# Nanobody variants against a bacterial integron gene cassette protein

Target sequence: MEQYISVYTRQQAIEDGFLVAINSLSSKLDGLAKEHYKHPICFTSALWTVVDKAVKNEKWLNDLEGVIHDILWMSRAYKTHLSPSAVHFTVIITGAGRKRNHILELHVHGGDQGEPVITIGYPEDF

Starting nanobody, numbered sequentially along the chain: DVQLVESGGGLVQAGGSLRLSCAASGFTFSEYPMYWGRQAPGKGREWVSFIGGKEDDIAYASSVKGRFTISRDNAKNTLYLQMNNLKPEDTALYYCAKDDTYSSGWDNTSWGQGTQVTVSS

Predicted structure:
């Protein structure tokens, strides 16, 4: 009866498109992510939409690695702690609409096997 | 210096219970997520459980869900693992770990030396 109702996993969220696993996109992005954090990193779909839009905007010279670098760098350099497991930070992302300043959160939490994982997204995503 | 000291391991029959403790010093305990991990003979390390600094975000490996309970007492700088309905496959060296995600270094984890749990059939 209850075999499936208690478990919605991080892996299912990735498969459903609610999370984007940065470390799994390419070996280059895995290396970039690991320059900042040893734990696997997902972006929420809301954040990924902004990143993807910024990279695809031909008026700006954004590239995927650069936008992701800026997000990860700002999460370390200019963070404000919300809790022992969460931080706020602001990053400038051009080319994804009129709003350039994006207030984001980084959360450390337990993955599907109790391992440390990171999710980055907008405050409303949490 | 960070020090993590595990205790409470031992020999127990299948179906039994044990409570592990991890005494922490050298850092502000409540500011860090904590982990339990284990290493069975001849195998790599595996994660067992995670708990956030305020006991807020708790997760378990699928193999231990429903049987193990992680907790912490921030006033005592101590992490716990209550292990019920133990099975022979739970036999391992159990160790606690401190999360360093927000530190500037490359080492996001500090580990204790471990406490042995042996479950006989």
């Amino acid at each position: 009866m209850e075999q499936y109702i208690s478990v919605y996993t991080r892996q299912q969220a990735i498969e459903d498109g609610f999370l984007v696993a940065i470390n799994s996109l390419s070996s280059k992005l895995d290396g970039l992510a690991k320059e900042h954090y040893k734990h696997p990193i997902c972006f929420t779909s809301a954040l990924w939409t902004v990143v993807d839009k910024a990279v695809k905007n031909e008026k700006w010279l954004n590239d995927l690695e650069g936008v992701i670098h800026d997000i990860l760098w700002m999460s370390r350099a200019y963070k404000t702690h919300l809790s022992p497991s969460a931080v706020h930070f602001t990053v400038i992302i051009t080319g994804a609409g009129r709003k350039r300043n994006h207030i984001l959160e980084l959360h450390v939490h337990g993955g599907d096997q109790g391992e440390p994982v990171i999710t980055i997204g907008y405050p409303e995503d949490f | 210096d960070v020090q993590l000291v595990e205790s409470g391991g031992g020999l127990v029959q299948a179906g039994g219970s044990l409570r592990l403790s991890c005494a922490a010093s050298g850092f502000t305990f409540s500011e860090y997520p904590m982990y339990w991990g284990r290493q069975a003979p001849g195998k790599g390390r595996e994660w067992v459980s995670f708990i956030g600094g305020k006991e807020d975000d708790i997760a378990y490996a699928s193999s231990v869900k429903g049987r193990f309970t992680i907790s912490r007492d921030n006033a005592k700088n101590t992490l716990y693992l209550q292990m019920n309905n133990l099975k022979p496959e739970d036999t391992a060296l159990y160790y606690c770990a401190k999360d360093d995600t927000y530190s500037s270094g490359w080492d996001n984890t500090s580990w204790g030396q471990g406490t042995q749990v042996t479950v006989s059939s």

All structures and effects on binding described here come from computation, not measurement.

## The CDR loops and the target's Ser85 region

The first step is Pro33Asn in CDR1, where the proline only grazes target Pro84 and Ser85. The modelled interaction gets stronger, and this variant becomes the running best. Asn33 forms a hydrogen bond to target Ser85, which proline's side chain cannot do and which probably explains the gain.

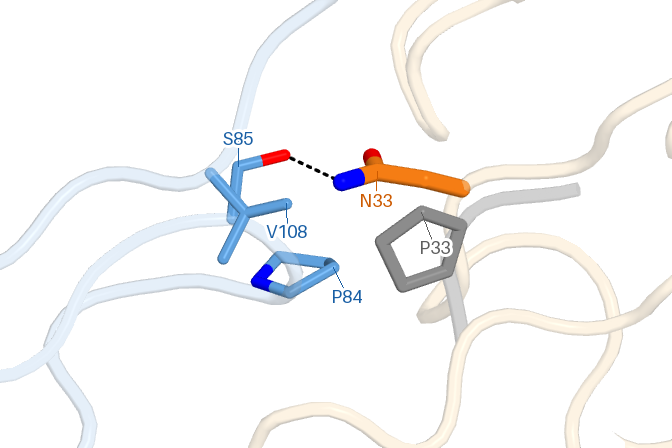
Pro33Asn, with the old side chain in gray, the new one in orange, and target Pro84, Ser85 and Val108 in blue. Dashes in these pictures mark polar contacts in a single prediction; the text counts only contacts that most of the models share.

Next is Asp57Glu + Tyr102Asp. In CDR2, Asp57 rests against target His109 and hydrogen-bonds to the Gly110 backbone. In CDR3, Tyr102 lies across target His81, Ser85, Ala86, Val87, Leu106 and Val108, with hydrogen bonds to Lys79 and the backbone of Ser85 and Ala86. The pair makes the modelled interaction far weaker, and no reliable binding arrangement emerges. Putting a charge against a largely nonpolar patch is a plausible cause, though the longer side chain at binder position 57 may also contribute.

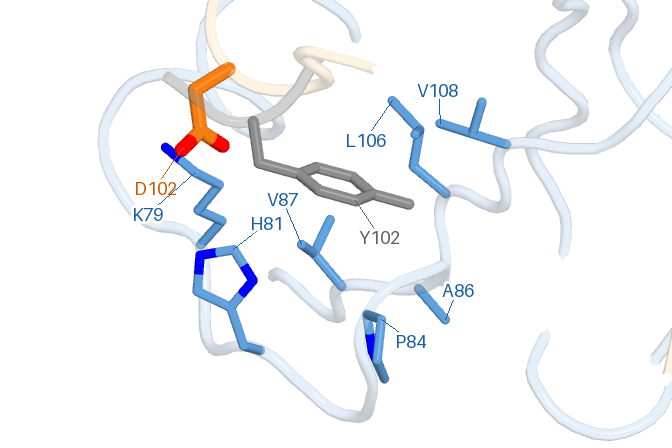
Tyr102Asp laid onto the earlier design's pose, near target His81, Val87, Leu106 and Val108.

Gly53Trp + Trp106Gly adds a large ring to CDR2 and removes one from CDR3. Gly53 has no lasting contact with the target, while Trp106 just brushes target Lys34, His36 and Lys38. The result is a stronger modelled interaction, and both swaps carry forward. Trp53 lies against target Ser83 and Pro84 and hydrogen-bonds to Ser85, binder Phe50 gains contact with target Pro116, and Gly106 has no regular partner. The added contact surface may help, but so may shedding a bulky, little-used side chain.

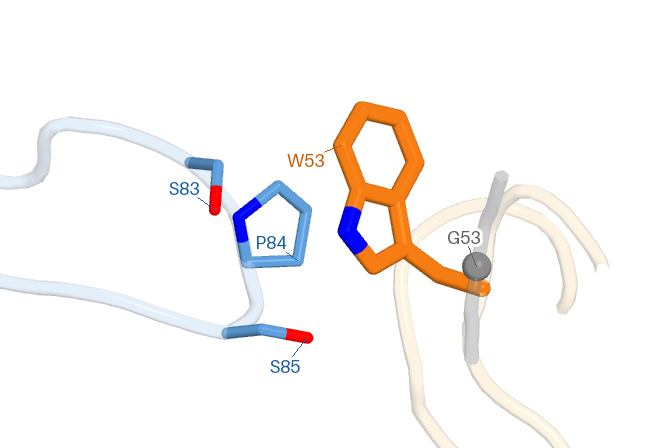
Gly53Trp beside target Ser83, Pro84 and Ser85.

## Contacts along target His109 to Pro116

Tyr35Asn changes a CDR1 residue whose ring leans on target Pro116. The modelled interaction becomes much weaker, and the nanobody cannot be placed with confidence. A short, polar amide is probably a poor partner for the hydrocarbon ring of proline.

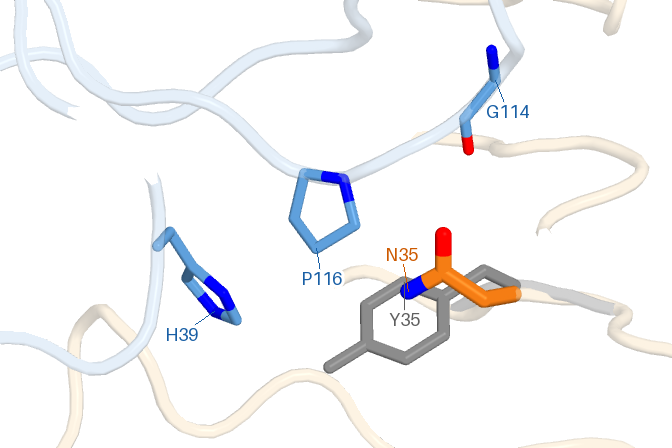
Tyr35Asn superimposed on the earlier design's pose, with target His39, Gly114 and Pro116.

In Asp57Ser + Asp107Tyr, the binder gives up two acidic side chains. Asp57 contacts target His109 and the Gly110 backbone, whereas Asp107 in CDR3 has no consistent partner. This variant's modelled interaction is far weaker than that of the running best, with no dependable structure for the complex. Serine may be too short to replace the aspartate, or tyrosine too bulky for its site, and the step cannot separate the two.

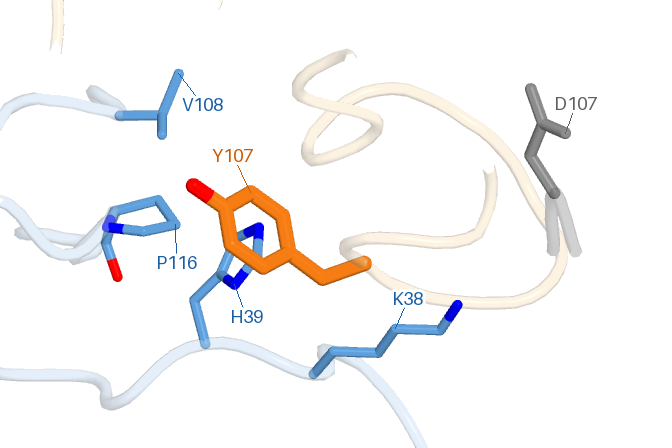
Asp107Tyr laid onto the earlier design's pose, with target Lys38, His39, Val108 and Pro116.

## The target's strand surface around Val87 and Val108

Tyr102Phe removes the hydroxyl from the CDR3 ring. In the running best, this tyrosine touches target Lys79, His81, Ser85, Val87, Leu106 and Val108 and hydrogen-bonds to the Ser85 backbone. The modelled interaction strengthens, and the swap is kept. Phe102 gives up that bond but holds the same neighbours and adds target Ala86. Binder Asn108 now meets target Lys38 and His39, while binder Asn33 loses its bond to target Ser85 and binder Asp100 its salt bridge to target Lys38. A fully nonpolar ring seems to suit this patch, although the shifts elsewhere may matter too.

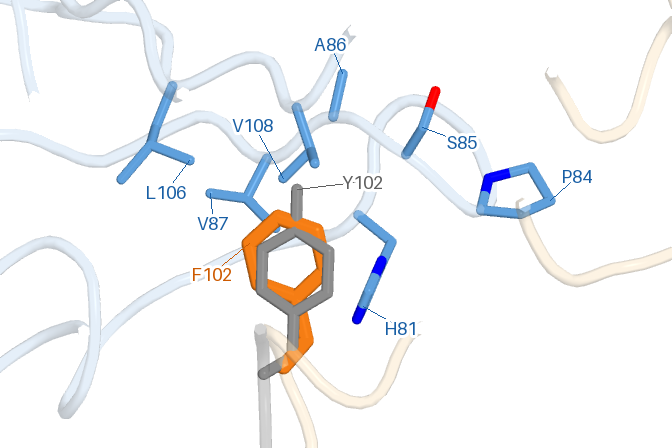
Tyr102Phe among target His81, Ser85, Ala86, Val87, Leu106 and Val108.

Phe102Ile puts a branched aliphatic chain in place of that ring, which spans the target from Lys79 and His81 to Leu106 and Val108. A weaker modelled interaction follows. Ile102 still touches target His81 and Ser85 through Val87, and its backbone hydrogen-bonds to Lys79, but it does not reach Leu106 or Val108. Binder Asn108 also lets go of target Lys38 and His39. The smaller side chain probably covers too little of the hydrophobic surface.

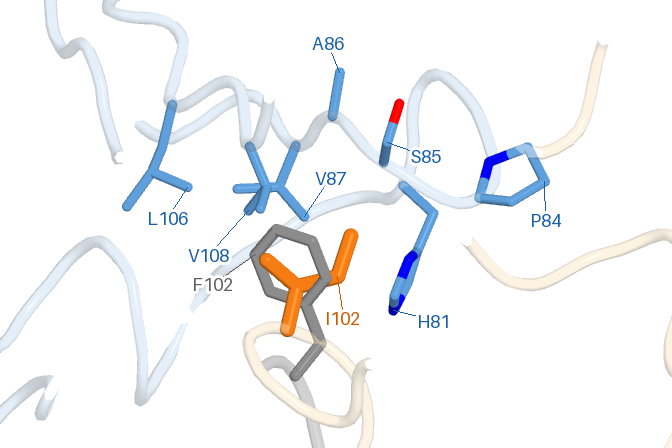
Phe102Ile with target His81, Val87, Leu106 and Val108.

Phe50Leu + Asp107Met alters CDR2 and CDR3 together. Phe50 lies over target His109, Gly110 and Gly114, and Asp107 makes only glancing contact with target Lys38. The modelled interaction weakens sharply, leaving the binding geometry uncertain. Glycines expose flat stretches of backbone that an aromatic ring may cover better than leucine does, but an effect of the methionine cannot be excluded.

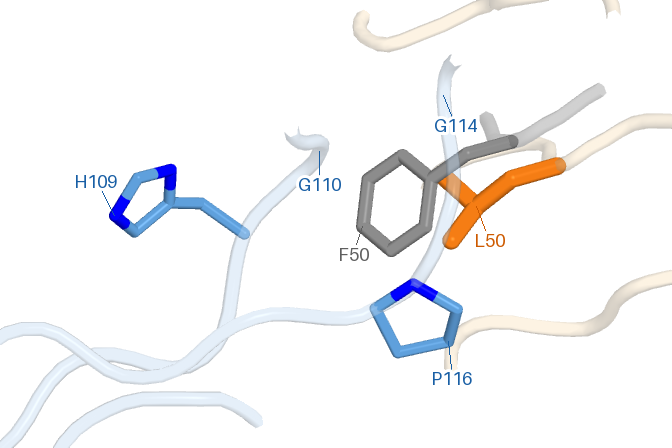
Phe50Leu near target His109, Gly110, Gly114 and Pro116.

Phe102Val returns to the ring that covers target Val87, Leu106, Val108 and their neighbours. With valine the modelled interaction is weaker, so phenylalanine stays. Val102 contacts target His81, Ser85 and Val87 and bonds to Lys79 through its backbone, but misses Ala86, Leu106 and Val108. As with isoleucine, hydrophobic character appears insufficient without the reach of a ring.

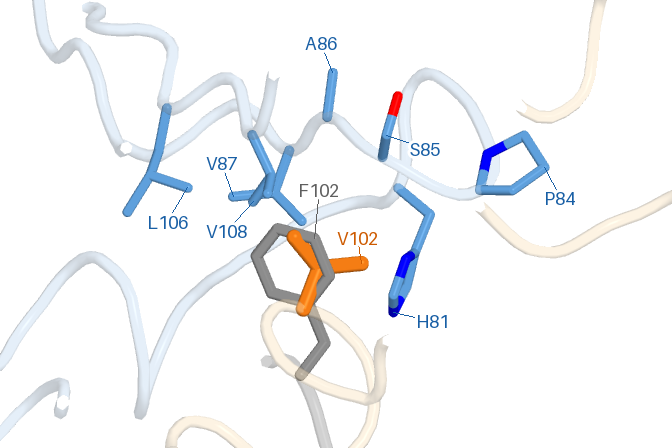
Phe102Val with target His81, Ala86, Val87, Leu106 and Val108.

## The target loops at His39 and Pro84

Phe50Gln + Thr101Ser replaces the ring over target His109, Gly110 and Gly114 and trims a methyl group from CDR3. Thr101 sits against target Tyr37, His39 and Val108 and hydrogen-bonds to His39. Together the swaps leave the modelled interaction far weaker, without a trustworthy placement on the target. Both remove nonpolar surface, which is a likely cause, though their shares are unknown.

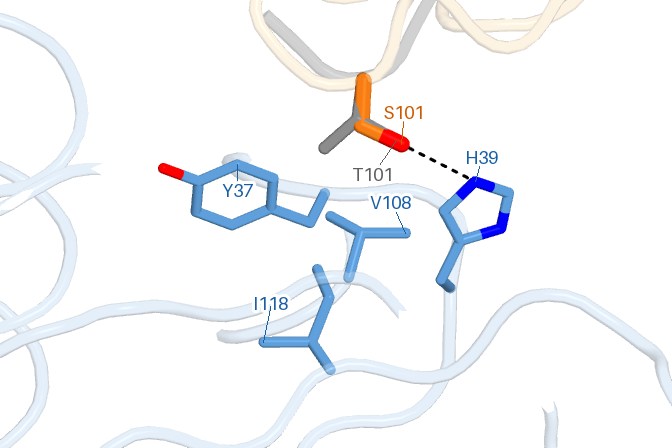
Thr101Ser beside target Tyr37, His39, Val108 and Ile118.

Glu31Val exchanges a charged CDR1 residue that touches target Pro84 for a small hydrophobic one. The modelled interaction is essentially unchanged, and the running best keeps Glu31. Valine touches the same proline, suggesting that this contact depends little on charge.

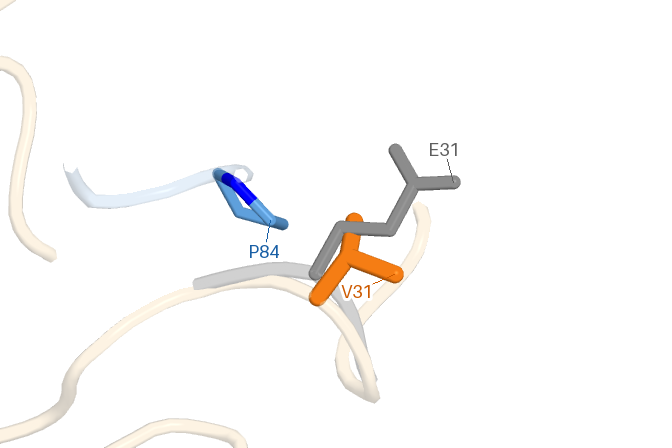
Glu31Val next to target Pro84.

Trp53Leu shrinks the CDR2 side chain that covers target Ser83 and Pro84 and hydrogen-bonds to Ser85. The strength of the modelled interaction stays about the same, and the swap is not kept. Leu53 makes no persistent contact, and binder Asp57 and Ala59 lose their links to target Gly110. Meanwhile, binder Tyr32 and Phe102 pick up target Pro84, and binder Asn33 bonds to the backbone of target Val108. These gains may offset the losses.

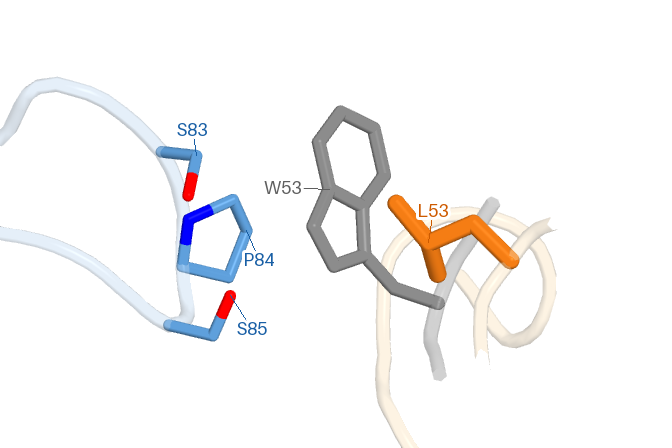
Trp53Leu with target Ser83, Pro84 and Ser85.

Phe50Gly + Thr101Asn deletes the side chain facing target His109, Gly110 and Gly114 and puts an amide where threonine meets target Tyr37, His39 and Val108. The modelled interaction comes out much weaker, and no convincing complex is predicted. Glycine probably leaves a gap, and asparagine may fit the threonine's site poorly, but neither swap can be blamed individually.

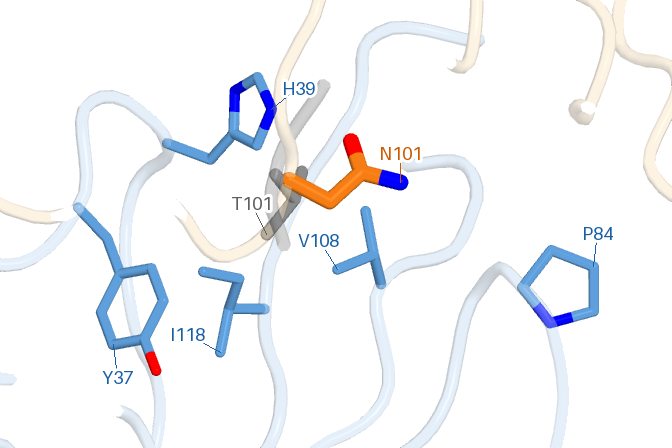
Thr101Asn near target Tyr37, His39, Val108 and Ile118.

Thr101Glu changes only the threonine, which is tucked against target Tyr37 and Val108 and bonded to His39. It greatly weakens the modelled interaction. Glu101 touches target Tyr37, Lys38 and His39 and hydrogen-bonds to the backbone of Lys38 and His39, but loses Val108. Binder Asn108 loses its own hold on that loop. The long, charged side chain seems to displace a useful neighbour while giving up nonpolar contact, so new hydrogen bonds need not mean a net gain.

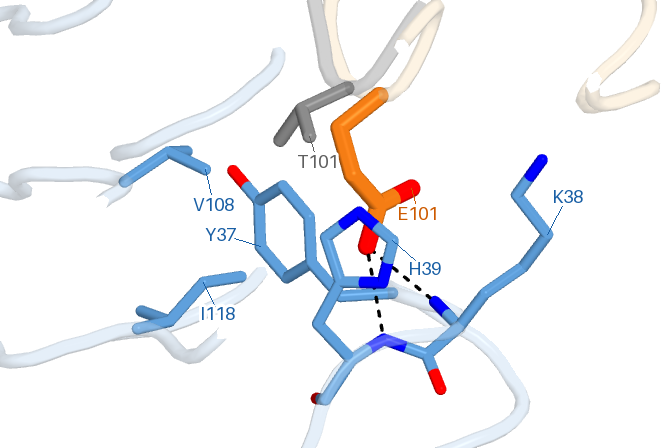
Thr101Glu among target Tyr37, Lys38, His39 and Val108.

## CDR2 beside target Gly110 and Ser85

Asp57Leu substitutes a nonpolar side chain of similar shape for the aspartate that touches target His109 and bonds to the Gly110 backbone. The modelled interaction gets far weaker. Leu57 still touches target His109 but cannot make the bond. Binder Phe50 loses target Gly114, and binder Trp53 and Asn108 lose their hydrogen bonds, although binder Asp100 regains its salt bridge to target Lys38. Since Trp53Leu loses the same bond to target Gly110 at no clear cost, the missing charge or the wider loosening may also matter here.

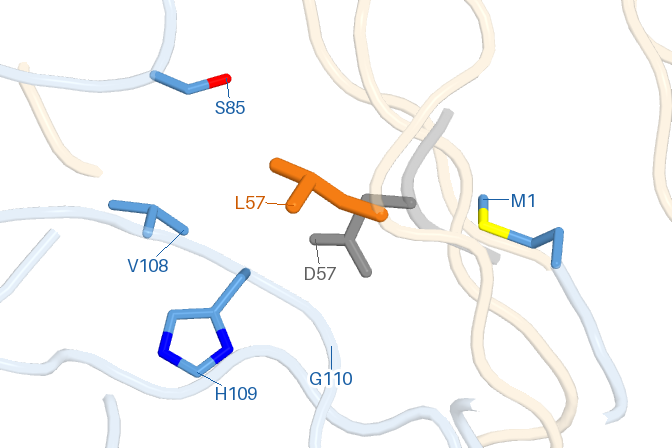
Asp57Leu with target Ser85, Val108, His109 and Gly110.

Trp53Val places a short, branched side chain where the indole meets target Ser83, Pro84 and Ser85. There is little change in the modelled interaction, and Trp53 remains. The contacts mirror the leucine variant: Val53 has no regular partner, binder Asp57 and Ala59 lose their links to target Gly110, and binder Tyr32, Asn33 and Phe102 gain the same new contacts. The interface apparently has a comparable arrangement that does without the tryptophan.

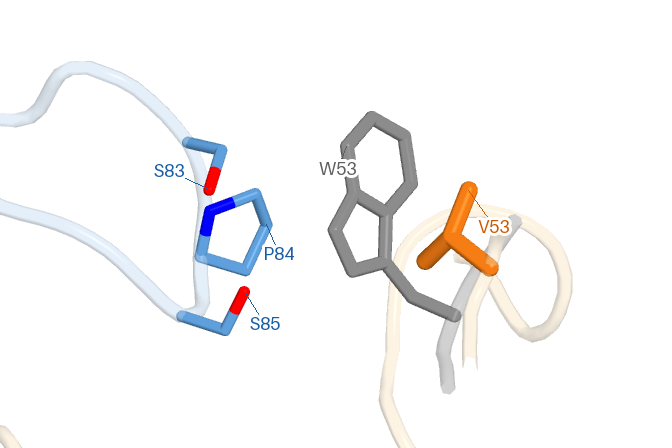
Trp53Val beside target Ser83, Pro84 and Ser85.

## CDR1 opposite target Pro116

Tyr35Asp brings a negative charge to the position where the tyrosine ring rests on target Pro116. A much weaker modelled interaction results, and the nanobody's position is poorly defined. As with asparagine, a short polar group probably cannot replace the nonpolar contact, and shielding a carboxylate from water would add a further cost.

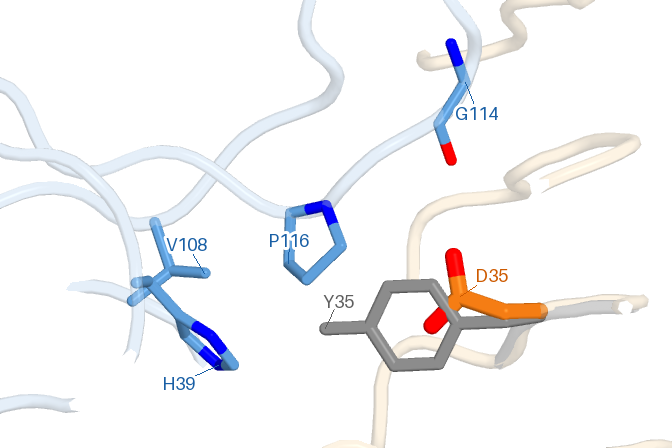
Tyr35Asp overlaid on the earlier design's pose, with target His39, Val108, Gly114 and Pro116.

Tyr35Ile trades the same ring on target Pro116 for a branched hydrocarbon. The modelled interaction gets stronger, making this the running best. Ile35 keeps the proline contact, binder Thr101 reaches target Ile118, and the backbone of binder Asn108 hydrogen-bonds to target His39. The position seems to need nonpolar surface more than an aromatic ring, and the compact side chain may let CDR3 settle closer.

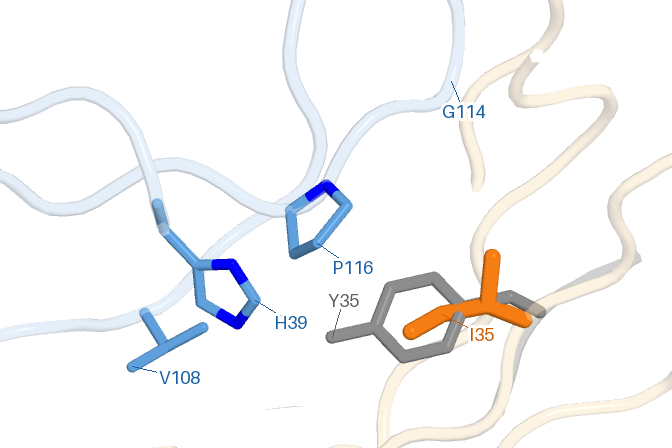
Tyr35Ile with target His39, Val108, Gly114 and Pro116.

## The whole interface

The top-ranked design carries Pro33Asn + Tyr35Ile + Gly53Trp + Tyr102Phe + Trp106Gly. Its modelled interaction is far stronger than that of the starting nanobody, and its interface is predicted with confidence.

Final sequence: DVQLVESGGGLVQAGGSLRLSCAASGFTFSEYNMIWGRQAPGKGREWVSFIGWKEDDIAYASSVKGRFTISRDNAKNTLYLQMNNLKPEDTALYYCAKDDTFSSGGDNTSWGQGTQVTVSS

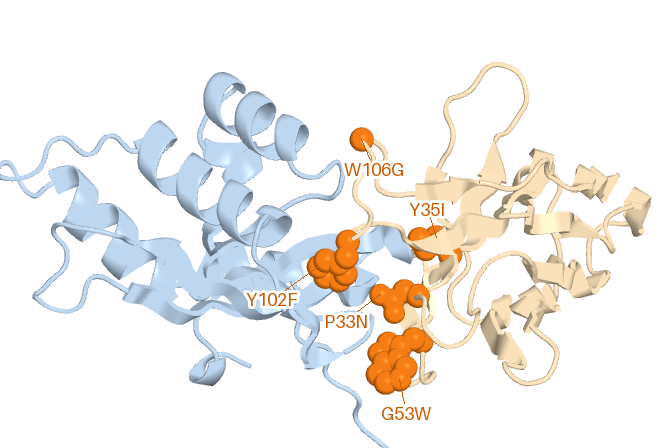
The final complex, with the target in pale blue, the binder in pale orange, and side chains that differ from the start as orange spheres.

The predictions favor nonpolar side chains sized to their sites. At binder position 102, phenylalanine spans the target surface from His81 to Leu106 and Val108, and ranks above tyrosine, isoleucine and valine. At binder position 35, isoleucine is the preferred partner for target Pro116. Binder Trp47 and Phe50 touch that proline too, and Phe50 looks worth keeping, although it is only ever changed alongside another residue.

Among polar residues, the predictions favor binder Asp57 at the backbone of target Gly110, and binder Thr101, which combines a bond to target His39 with nonpolar contact. Binder Asp99 and Asn108 also hold the target's His39 loop, and framework Ala61 and Ser62 bond to target Gln113, but no swap tests them. Binder Asn33 ranks above proline, though its initial hydrogen bond does not persist. Binder positions 31 and 53 tolerate the alternatives tried, and Gly106 is favored only as part of a pair with Trp53.

The swaps predicted to be most worth avoiding put a short polar or acidic side chain at binder position 35, leucine at 57, glutamate at 101, or a side chain at 102 too small to cover the target's hydrophobic patch.